A tyrosine on one helix of prephenate dehydrogenase from Planctobacterium marinum is the only aromatic residue in the site considered here. Around it lie small hydrophobic side chains and a scattering of polar and charged ones. The binder is a nanobody. All structures and binding effects described are predicted by computer, and none is measured in a laboratory.

Target sequence: MDAVLEKLNENLQVLYRRAVDADSALDQLSSQGKAKHKAIFPADAGFTVTSERFAPYIAELSNDISDMQAMGAEADKTAALSAVVKKMESLFVTLAQFKGVLAES

Starting nanobody: EVQLVESGGGLVQPGGSLRLSCAASGVTGPVFLSGWFRQAPGKGREFVATHDSSGSSSRTNYADSVKGRFTISRDNAGNSVYLQMNSLRAEDTAVYYCLFLLRSRGKSPSNFQYWGQGTQVTVSS

Computed backbone of the complex, before any changes:
């Protein structure tokens, strides 16, 4: 479990760095009048936060990892881990897609 | 070693105000994001507010349930984050936890996120 938590925190740091870059690009688009003013993920995507920027979703993921760690060593963490990984994958995919869209412009 | 200490919680009447503080010690690099989460009895810990200062400008985000009543702010010179809570309601009763996301110094990235121990806020007549 400790090795899994270390890997999750490594991925969280990668996600945060990519989210910073994406949010900066979104700020620039907004300053140019090109912002869509749309949430990054729809309400039914499994996130409880709704935002037009990526960073709040990273904060939610950090909370999810903390909650999983707090469950104790004896708890069955399979469902919580699966949910965290799914959210991480969604963020990696969406950040990559967003970066690709910027490159086409 | 990085440690976060919350303070400012307590008992307050509905409609009252409290100011929570979170002081970080042992921080040797930039604080990318700070925020507040809360956990009411029998519930999961939920998002309250974030302050993101990682880019050229800062951004704040709030849960819908606290917008217009709570304000997150950060000490420009120090490693402290604050939550000004106005117009408090019974449903705001919870333990409030602060979060810091810090850059690892390049040894191990396993401690990117840091949480405080929590401070109790009770809104009751």
């Amino acid at each position: 479990m400790d090795a899994v938590l270390e890997k999750l925190n490594e991925n969280l740091q990668v996600l945060y760095r990519r989210a910073v870059d994406a949010d900066s690009a979104l700020d620039q688009l907004s300053s140019q009048g090109k912002a869509k003013h749309k949430a990054i993920f729809p309400a039914d995507a499994g996130f409880t936060v709704t935002s037009e920027r990526f960073a709040p979703y990273i904060a939610e993921l950090s909370n999810d990892i903390s909650d999983m760690q707090a469950m104790g060593a004896e708890a069955d963490k399979t469902a919580a881990l699966s949910a965290v990984v799914k959210k991480m994958e969604s963020l990696f995919v969406t950040l990559a897609q967003f970066k690709g869209v910027l490159a086409e412009s | 070693e990085v440690q976060l200490v919350e303070s400012g919680g307590g008992l307050v009447q509905p409609g009252g105000s409290l100011r929570l503080s979170c002081a970080a010690s042992g921080v040797t690099g930039p604080v990318f994001l700070s925020g507040w989460f809360r956990q009411a009895p029998g519930k999961g810990r939920e998002f309250v507010a974030t302050h993101d200062s990682s880019g050229s400008s800062s951004r704040t985000n709030y849960a819908d349930s606290v917008k217009g009543r709570f304000t997150i702010s950060r000490d420009n010179a120090g490693n402290s984050v604050y939550l000004q809570m106005n117009s408090l309601r019974a449903e705001d009763t919870a333990v409030y936890y602060c979060l810091f996301l810090l850059r690892s110094r390049g040894k191990s990235p396993s401690n990117f996120q840091y949480w405080g121990q929590g401070t109790q806020v009770t809104v009751s007549s």

Residues are numbered sequentially along each chain, without an antibody numbering scheme. Initially, the binder's Phe32 and Leu33 (CDR1), Asp52 and Ser54 (CDR2) and Phe112 (CDR3) gather around that tyrosine, target Tyr16. Every substitution is made in the binder, starting from the best version so far, called the working design.

## Step 1: positions 32 and 106

Phe32Trp replaces a ring that packs against target Tyr16 and makes a backbone hydrogen bond to it. Gly106Ser alters a CDR3 residue with no stable contact. The variant is predicted to bind much more strongly and becomes the working design. Trp32 still packs on the tyrosine, without the hydrogen bond, while Ser106 makes no contact. The larger ring may bury more surface, but the two effects cannot be separated.

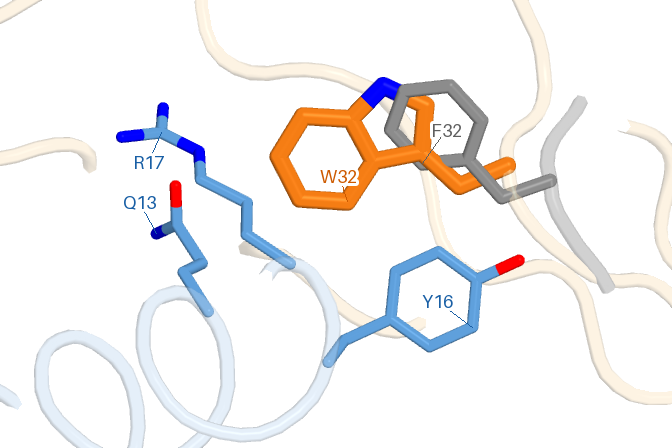
Phe32Trp beside target Gln13, Tyr16 and Arg17, with the old side chain gray, the new one orange and target residues blue. In every panel, a dashed line is a polar contact in that particular model; the text follows the consensus of the predictions, so the two can differ.

## Step 2: positions 54 and 101

Ser54Asp changes a residue now out of steady contact, and Leu101Phe a CDR3 leucine resting on target Ile58. What follows is a large predicted impairment. Asp54 finds no partner, and Phe101 lies against target Ser62 instead, perhaps a poor exchange for a hydrophobic contact.

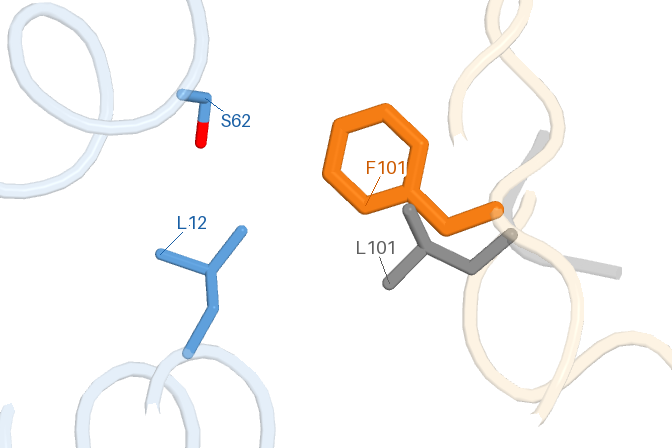
Leu101Phe near target Leu12 and Ser62, with the old binder overlaid on the new pose.

## Step 3: positions 59 and 110

Arg59 in CDR2 packs against target Arg53, while Ser110 in CDR3 has no steady partner. Following Arg59Tyr and Ser110Gln, the binder is expected to bind far more weakly. It cannot be placed reliably, so the cause is unclear.

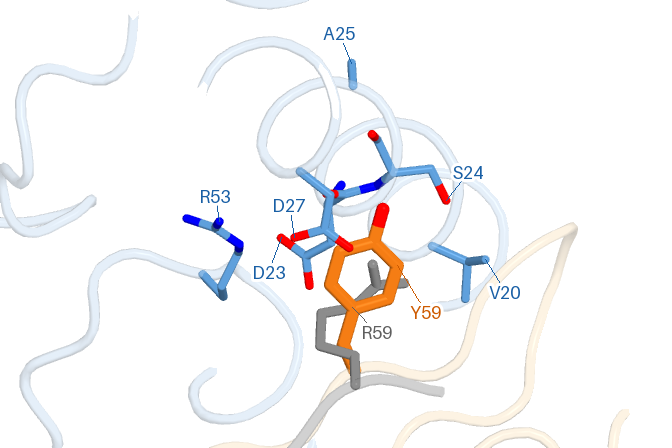
Arg59Tyr overlaid on the earlier pose, near target Asp23, Asp27 and Arg53.

## Step 4: positions 33 and 113

Leu33Phe enlarges a side chain touching target Ala55, and Gln113His replaces one that grazes target Leu12 and Ser62. This variant appears to bind much less strongly in the model, with no dependable arrangement. A rigid ring may fit poorly so close to the helix.

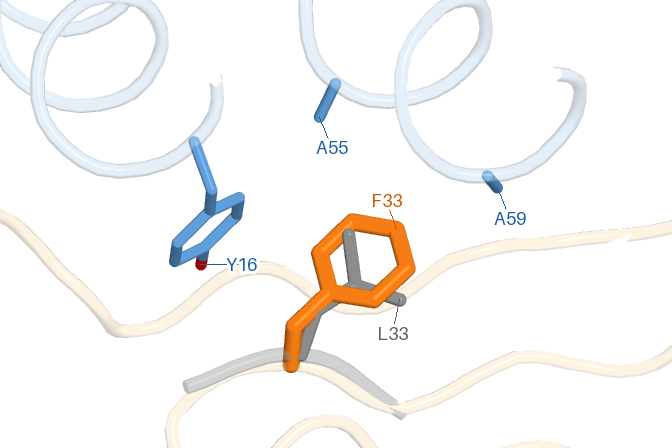
Leu33Phe overlaid on the earlier pose, near target Tyr16, Ala55 and Ala59.

## Step 5: positions 99 and 109

CDR3 is changed by Leu99Ala, at a contact with target Ala59, and Pro109Asp, where the proline brushes target Gln13. Computed binding is severely impaired. The binder sits differently, with Ala99 just reaching target Tyr16 and Asp109 unpaired. Lost hydrophobic bulk or lost loop rigidity could be responsible.

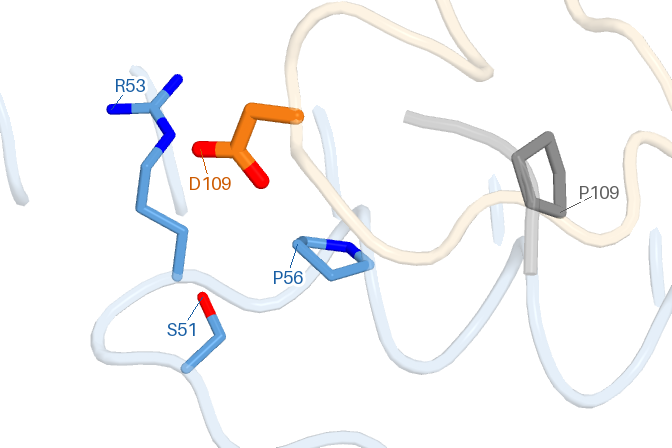
Pro109Asp near target Ser51, Arg53 and Pro56, with the old binder overlaid on the new pose.

## Step 6: four CDR3 positions

Ser104Gly and Ser108Tyr alter residues without stable contacts, Pro109Glu removes the proline near target Gln13, and Phe112Arg replaces the ring lying across target Leu12, Gln13 and Tyr16. Afterward, predicted binding is far weaker and the placement uncertain. A charge on that largely hydrophobic patch is one plausible cause among several.

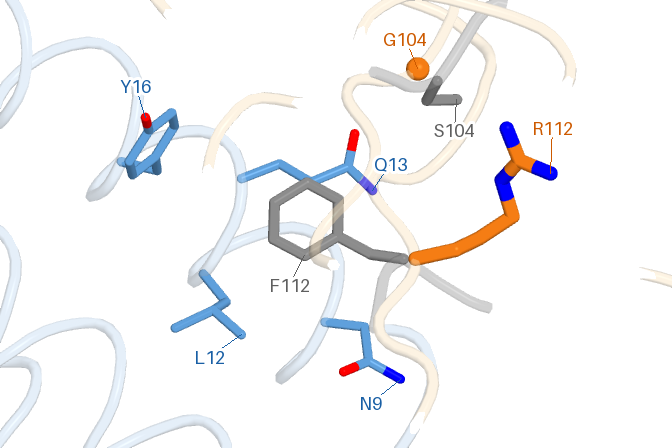
Phe112Arg and Ser104Gly overlaid on the earlier pose, near target Leu12, Gln13 and Tyr16.

## Step 7: positions 59 and 101

Arg59Glu reverses the charge beside target Arg53, and Leu101Gly removes the side chain on target Ile58. The variant is modelled as binding much less strongly, without a settled position. Any attraction between glutamate and arginine seems insufficient, possibly because glycine leaves a gap.

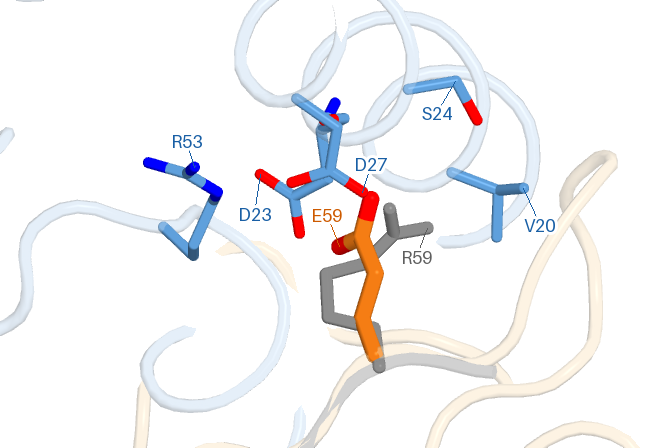
Arg59Glu overlaid on the earlier pose, near target Asp23, Asp27 and Arg53.

## Step 8: positions 101 and 110

Leu101Arg changes the same contact with target Ile58, while Ser110Arg changes an unengaged serine. The expected result is a large impairment. No reliable complex emerges, perhaps because arginine at 101 would bury a charge on hydrophobic surface.

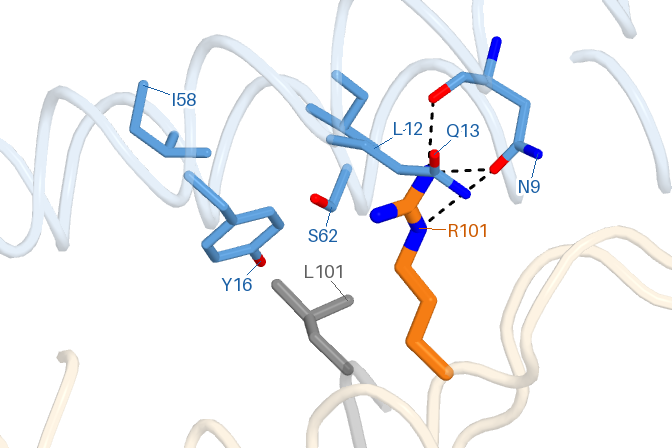
Leu101Arg near target Leu12, Tyr16, Ile58 and Ser62.

## Step 9: positions 104 and 112

Ser104 has no steady contact, and Phe112 covers target Leu12, Gln13 and Tyr16. Following Ser104Gly and Phe112Leu, the binder is predicted to bind more strongly, and this becomes the working design. Gly104 touches nothing steadily, but Leu112 packs on target Tyr16 and hydrogen-bonds to it through the backbone. The binder's Leu101 also reaches that tyrosine, its Asp52 meets target Ala55, and its Lys107 gains a backbone hydrogen bond with target Gln13. These scattered gains suggest that the loop resettles.

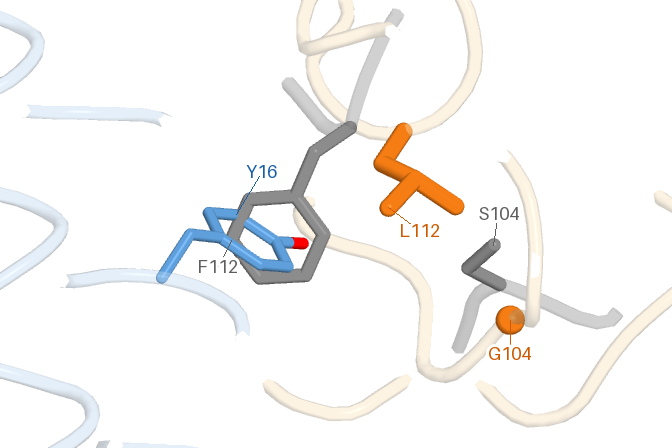
Phe112Leu and Ser104Gly with target Tyr16, the old binder overlaid on the new pose.

## Step 10: positions across the CDRs

Trp32Asp removes a ring that now packs against target Tyr16, Ala19, Val20, Asp23, Ala55 and Ile58 and hydrogen-bonds to the aspartate. Arg59Leu, Pro109Val and Leu112Ile alter contacts with target Arg53, Gln13 and Tyr16, respectively. The variant seems to bind far less strongly in the prediction, and its position is unresolved. Asp32 is a likely contributor, since it would vacate a hydrophobic hollow and face another negative charge.

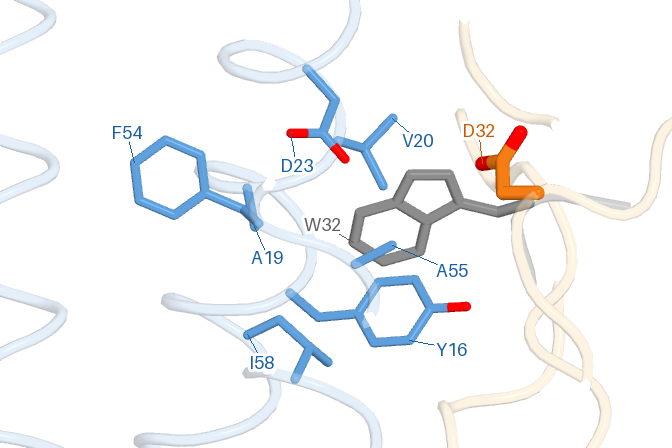
Trp32Asp overlaid on the earlier pose, among target Tyr16, Ala19, Val20, Asp23, Ala55 and Ile58.

## Step 11: positions 105 and 112

The binder is changed by Arg105Ser, at a CDR3 position without contacts, and Leu112Phe, at target Tyr16. The computed effect is an impairment. Phe112 regains target Leu12 and Gln13 but lacks the leucine's backbone hydrogen bond, and the binder's Lys107 and Pro109 lose target Gln13. Ser105 makes no contact, though it could influence the loop's shape.

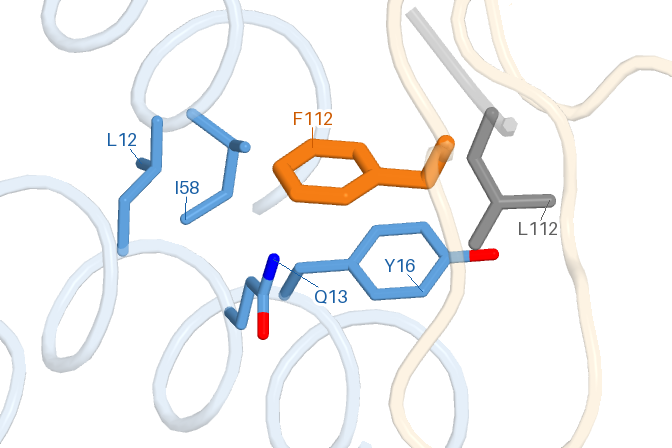
Leu112Phe near target Leu12, Gln13, Tyr16 and Ile58.

## Step 12: positions 101 and 112

Leu101 touches target Tyr16 and Ala59, and Leu112 touches the same tyrosine. Following Leu101Ile and Leu112Phe, predicted binding is about as strong as before, and the working design stands. Ile101 keeps both contacts, while Phe112 spreads over target Leu12, Gln13 and Tyr16. New hydrogen bonds from the binder's Gly104 to target Tyr16 and Trp115 to target Ser62 may offset those lost at binder positions 107 and 112.

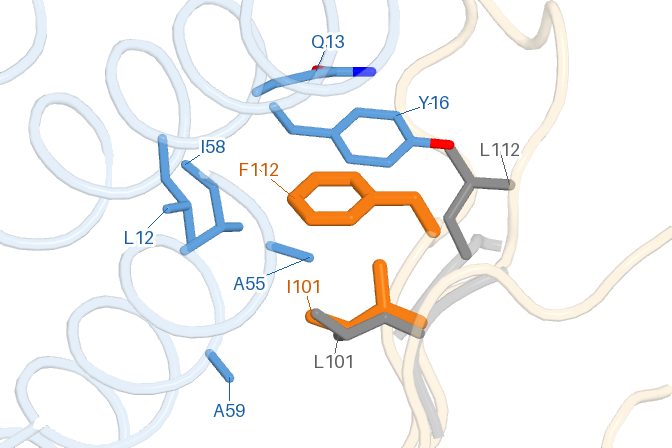
Leu101Ile and Leu112Phe near target Leu12, Gln13, Tyr16, Ile58 and Ala59.

## Step 13: positions 102 and 107

Leu102Trp and Lys107Leu replace CDR3 residues making backbone hydrogen bonds with target Tyr16 and Gln13, respectively. The variant is expected to bind much less strongly and has no trustworthy placement. Side chains may disturb such bonds by reshaping the loop.

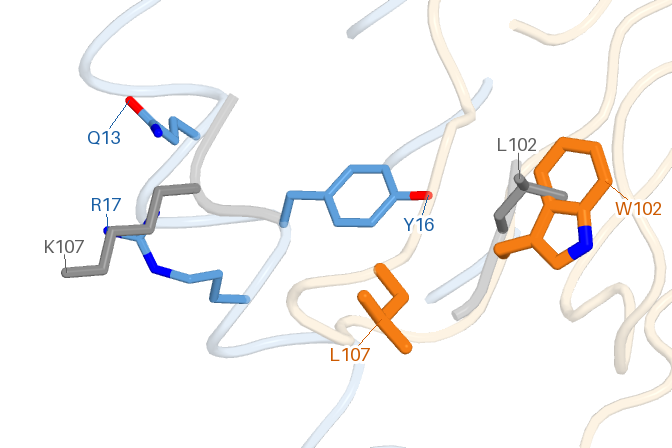
Lys107Leu and Leu102Trp overlaid on the earlier pose, near target Gln13, Tyr16 and Arg17.

## Step 14: positions 54 and 59

Ser54Pro changes a serine now hydrogen-bonded to target Asp27, and Arg59Tyr the arginine beside target Arg53. A large predicted impairment follows, with no clear docking arrangement. Proline cannot donate a hydrogen bond and may distort CDR2, although the tyrosine could also contribute.

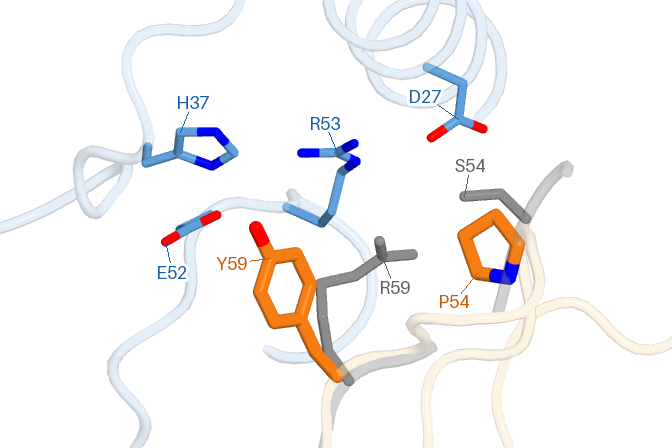
Arg59Tyr and Ser54Pro overlaid on the earlier pose, near target Asp27, Glu52 and Arg53.

## Step 15: positions 99 and 103

Leu99 rests on target Ala59, and Arg103 in CDR3 skims target Val20, Ser24 and Asp27. After Leu99Thr and Arg103Gly, computed binding is far weaker and the complex ill defined. As in step 5, a smaller residue at 99 may leave the helix poorly covered.

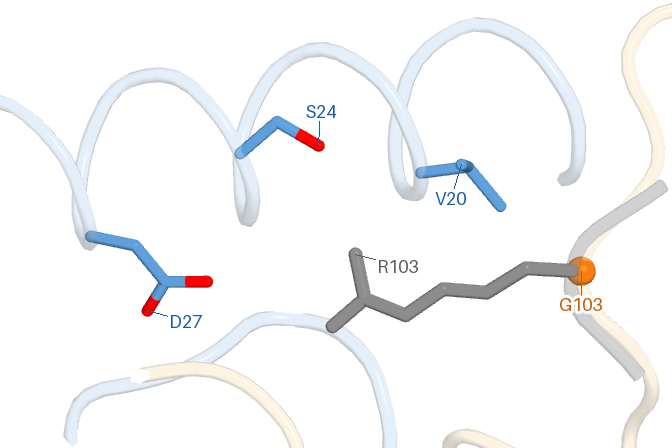
Arg103Gly overlaid on the earlier pose, near target Val20, Ser24 and Asp27.

## Step 16: positions 103 and 109

Arg103Glu reverses the charge near target Asp27, and Pro109Val replaces the proline on target Gln13. This variant appears to bind much less strongly in the model. The binder shifts, leaving Glu103 grazing target Gln13 and Arg17, and Val109 grazing target Glu6. Its Trp32 moves toward target Gln13 and loses target Ala19, Val20 and Asp23. Charge repulsion or a looser loop might drive the movement.

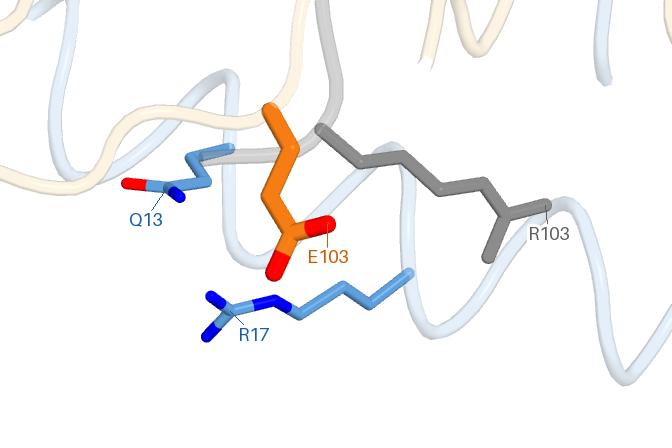
Arg103Glu near target Gln13 and Arg17, with the old binder overlaid on the new pose.

## Step 17: positions 29, 53, 104 and 112

Gly29Glu in CDR1, Ser53Thr in CDR2 and Gly104Leu alter residues without steady contacts, while Leu112Phe changes a partner of target Tyr16. What follows is a predicted enhancement, and the variant becomes the working design. Glu29 and Thr53 remain unengaged. Leu104 packs on target Tyr16 and forms backbone hydrogen bonds with it and target Arg17. Phe112 again covers target Leu12, Gln13 and Tyr16. The binder's Leu101 moves from the tyrosine to target Ile58, and its Ser110 replaces Lys107 in bonding to target Gln13. Since Leu112Phe brings no gain in steps 11 and 12, Leu104 is a plausible, though unisolated, contributor.

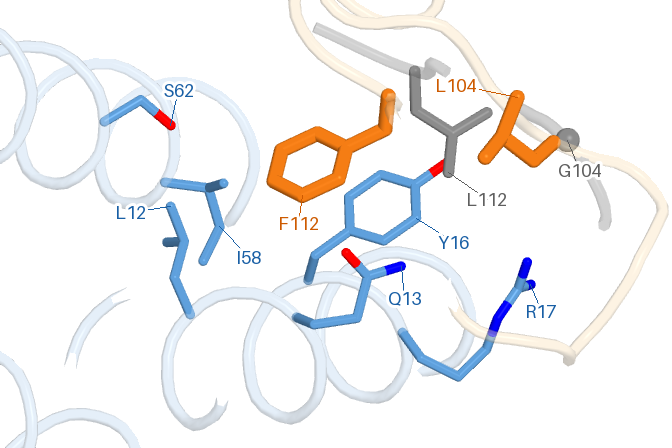
Leu112Phe and Gly104Leu near target Leu12, Gln13, Tyr16 and Arg17.

## Step 18: positions 101 and 112

Leu101 touches target Ile58 and Ala59, and Phe112 touches target Leu12, Gln13 and Tyr16. Following Leu101Tyr and Phe112Tyr, the binder is predicted to bind far more weakly. Tyr101 packs on target Tyr16 and Ile58 and hydrogen-bonds to target Ser62, but gives up target Ala59. Tyr112 loses target Leu12, and the binder's Ser110 loses its bond to target Gln13. New polar contacts, including a salt bridge from the binder's Arg59 to target Glu52, apparently cannot compensate for the disturbed packing.

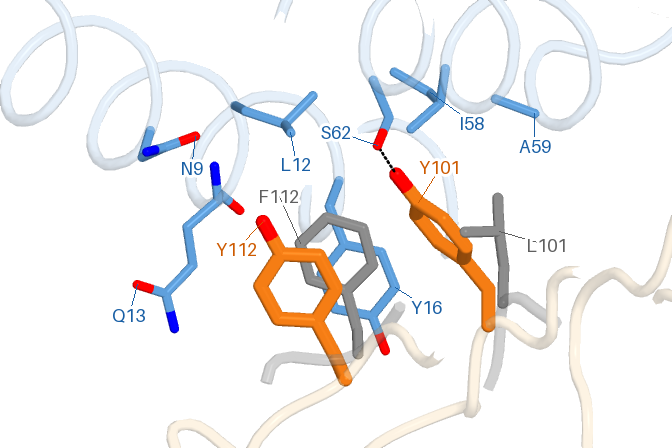
Leu101Tyr and Phe112Tyr near target Leu12, Tyr16, Ile58, Ala59 and Ser62.

## What the target wants

The best design comes from step 17 and carries Gly29Glu, Phe32Trp, Ser53Thr, Ser104Leu and Gly106Ser relative to the start. Its predicted binding is much stronger than the starting nanobody's, and its interface is modelled with confidence.

Final nanobody: EVQLVESGGGLVQPGGSLRLSCAASGVTEPVWLSGWFRQAPGKGREFVATHDTSGSSSRTNYADSVKGRFTISRDNAGNSVYLQMNSLRAEDTAVYYCLFLLRLRSKSPSNFQYWGQGTQVTVSS

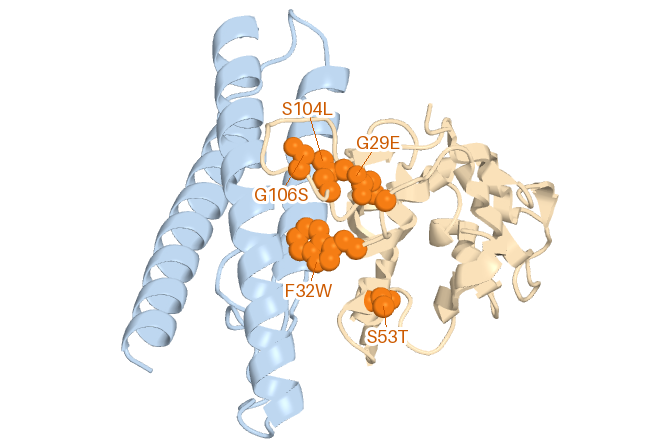
The final complex, with the target pale blue, the binder pale orange and side chains that differ from the start as orange spheres.

The predictions favor surrounding target Tyr16 with hydrophobic side chains: tryptophan at binder position 32, reaching between the helices and bonding to target Asp23, leucine at 104, and phenylalanine or leucine at 112. Target Ala55, Ile58 and Ala59 appear to suit medium aliphatic residues, with leucine at binder positions 33 and 99 and leucine or isoleucine at 101.

Backbone hydrogen bonds tie CDR3 to target Gln13, Tyr16 and Arg17, and the binder's Ser54 bonds to target Asp27. The framework, never varied here, adds Phe37, Arg45 and Trp115 around target Asn63, and Phe47 against target Thr48 and Val49.

The predictions disfavor charges at binder positions 32, 101 and 112, aromatic rings at 33 and 101, and smaller residues at 99 and 101. They also favor keeping the binder's Arg59, Arg103 and Pro109. Because every substitution comes with at least one other, these preferences are inferences from combinations.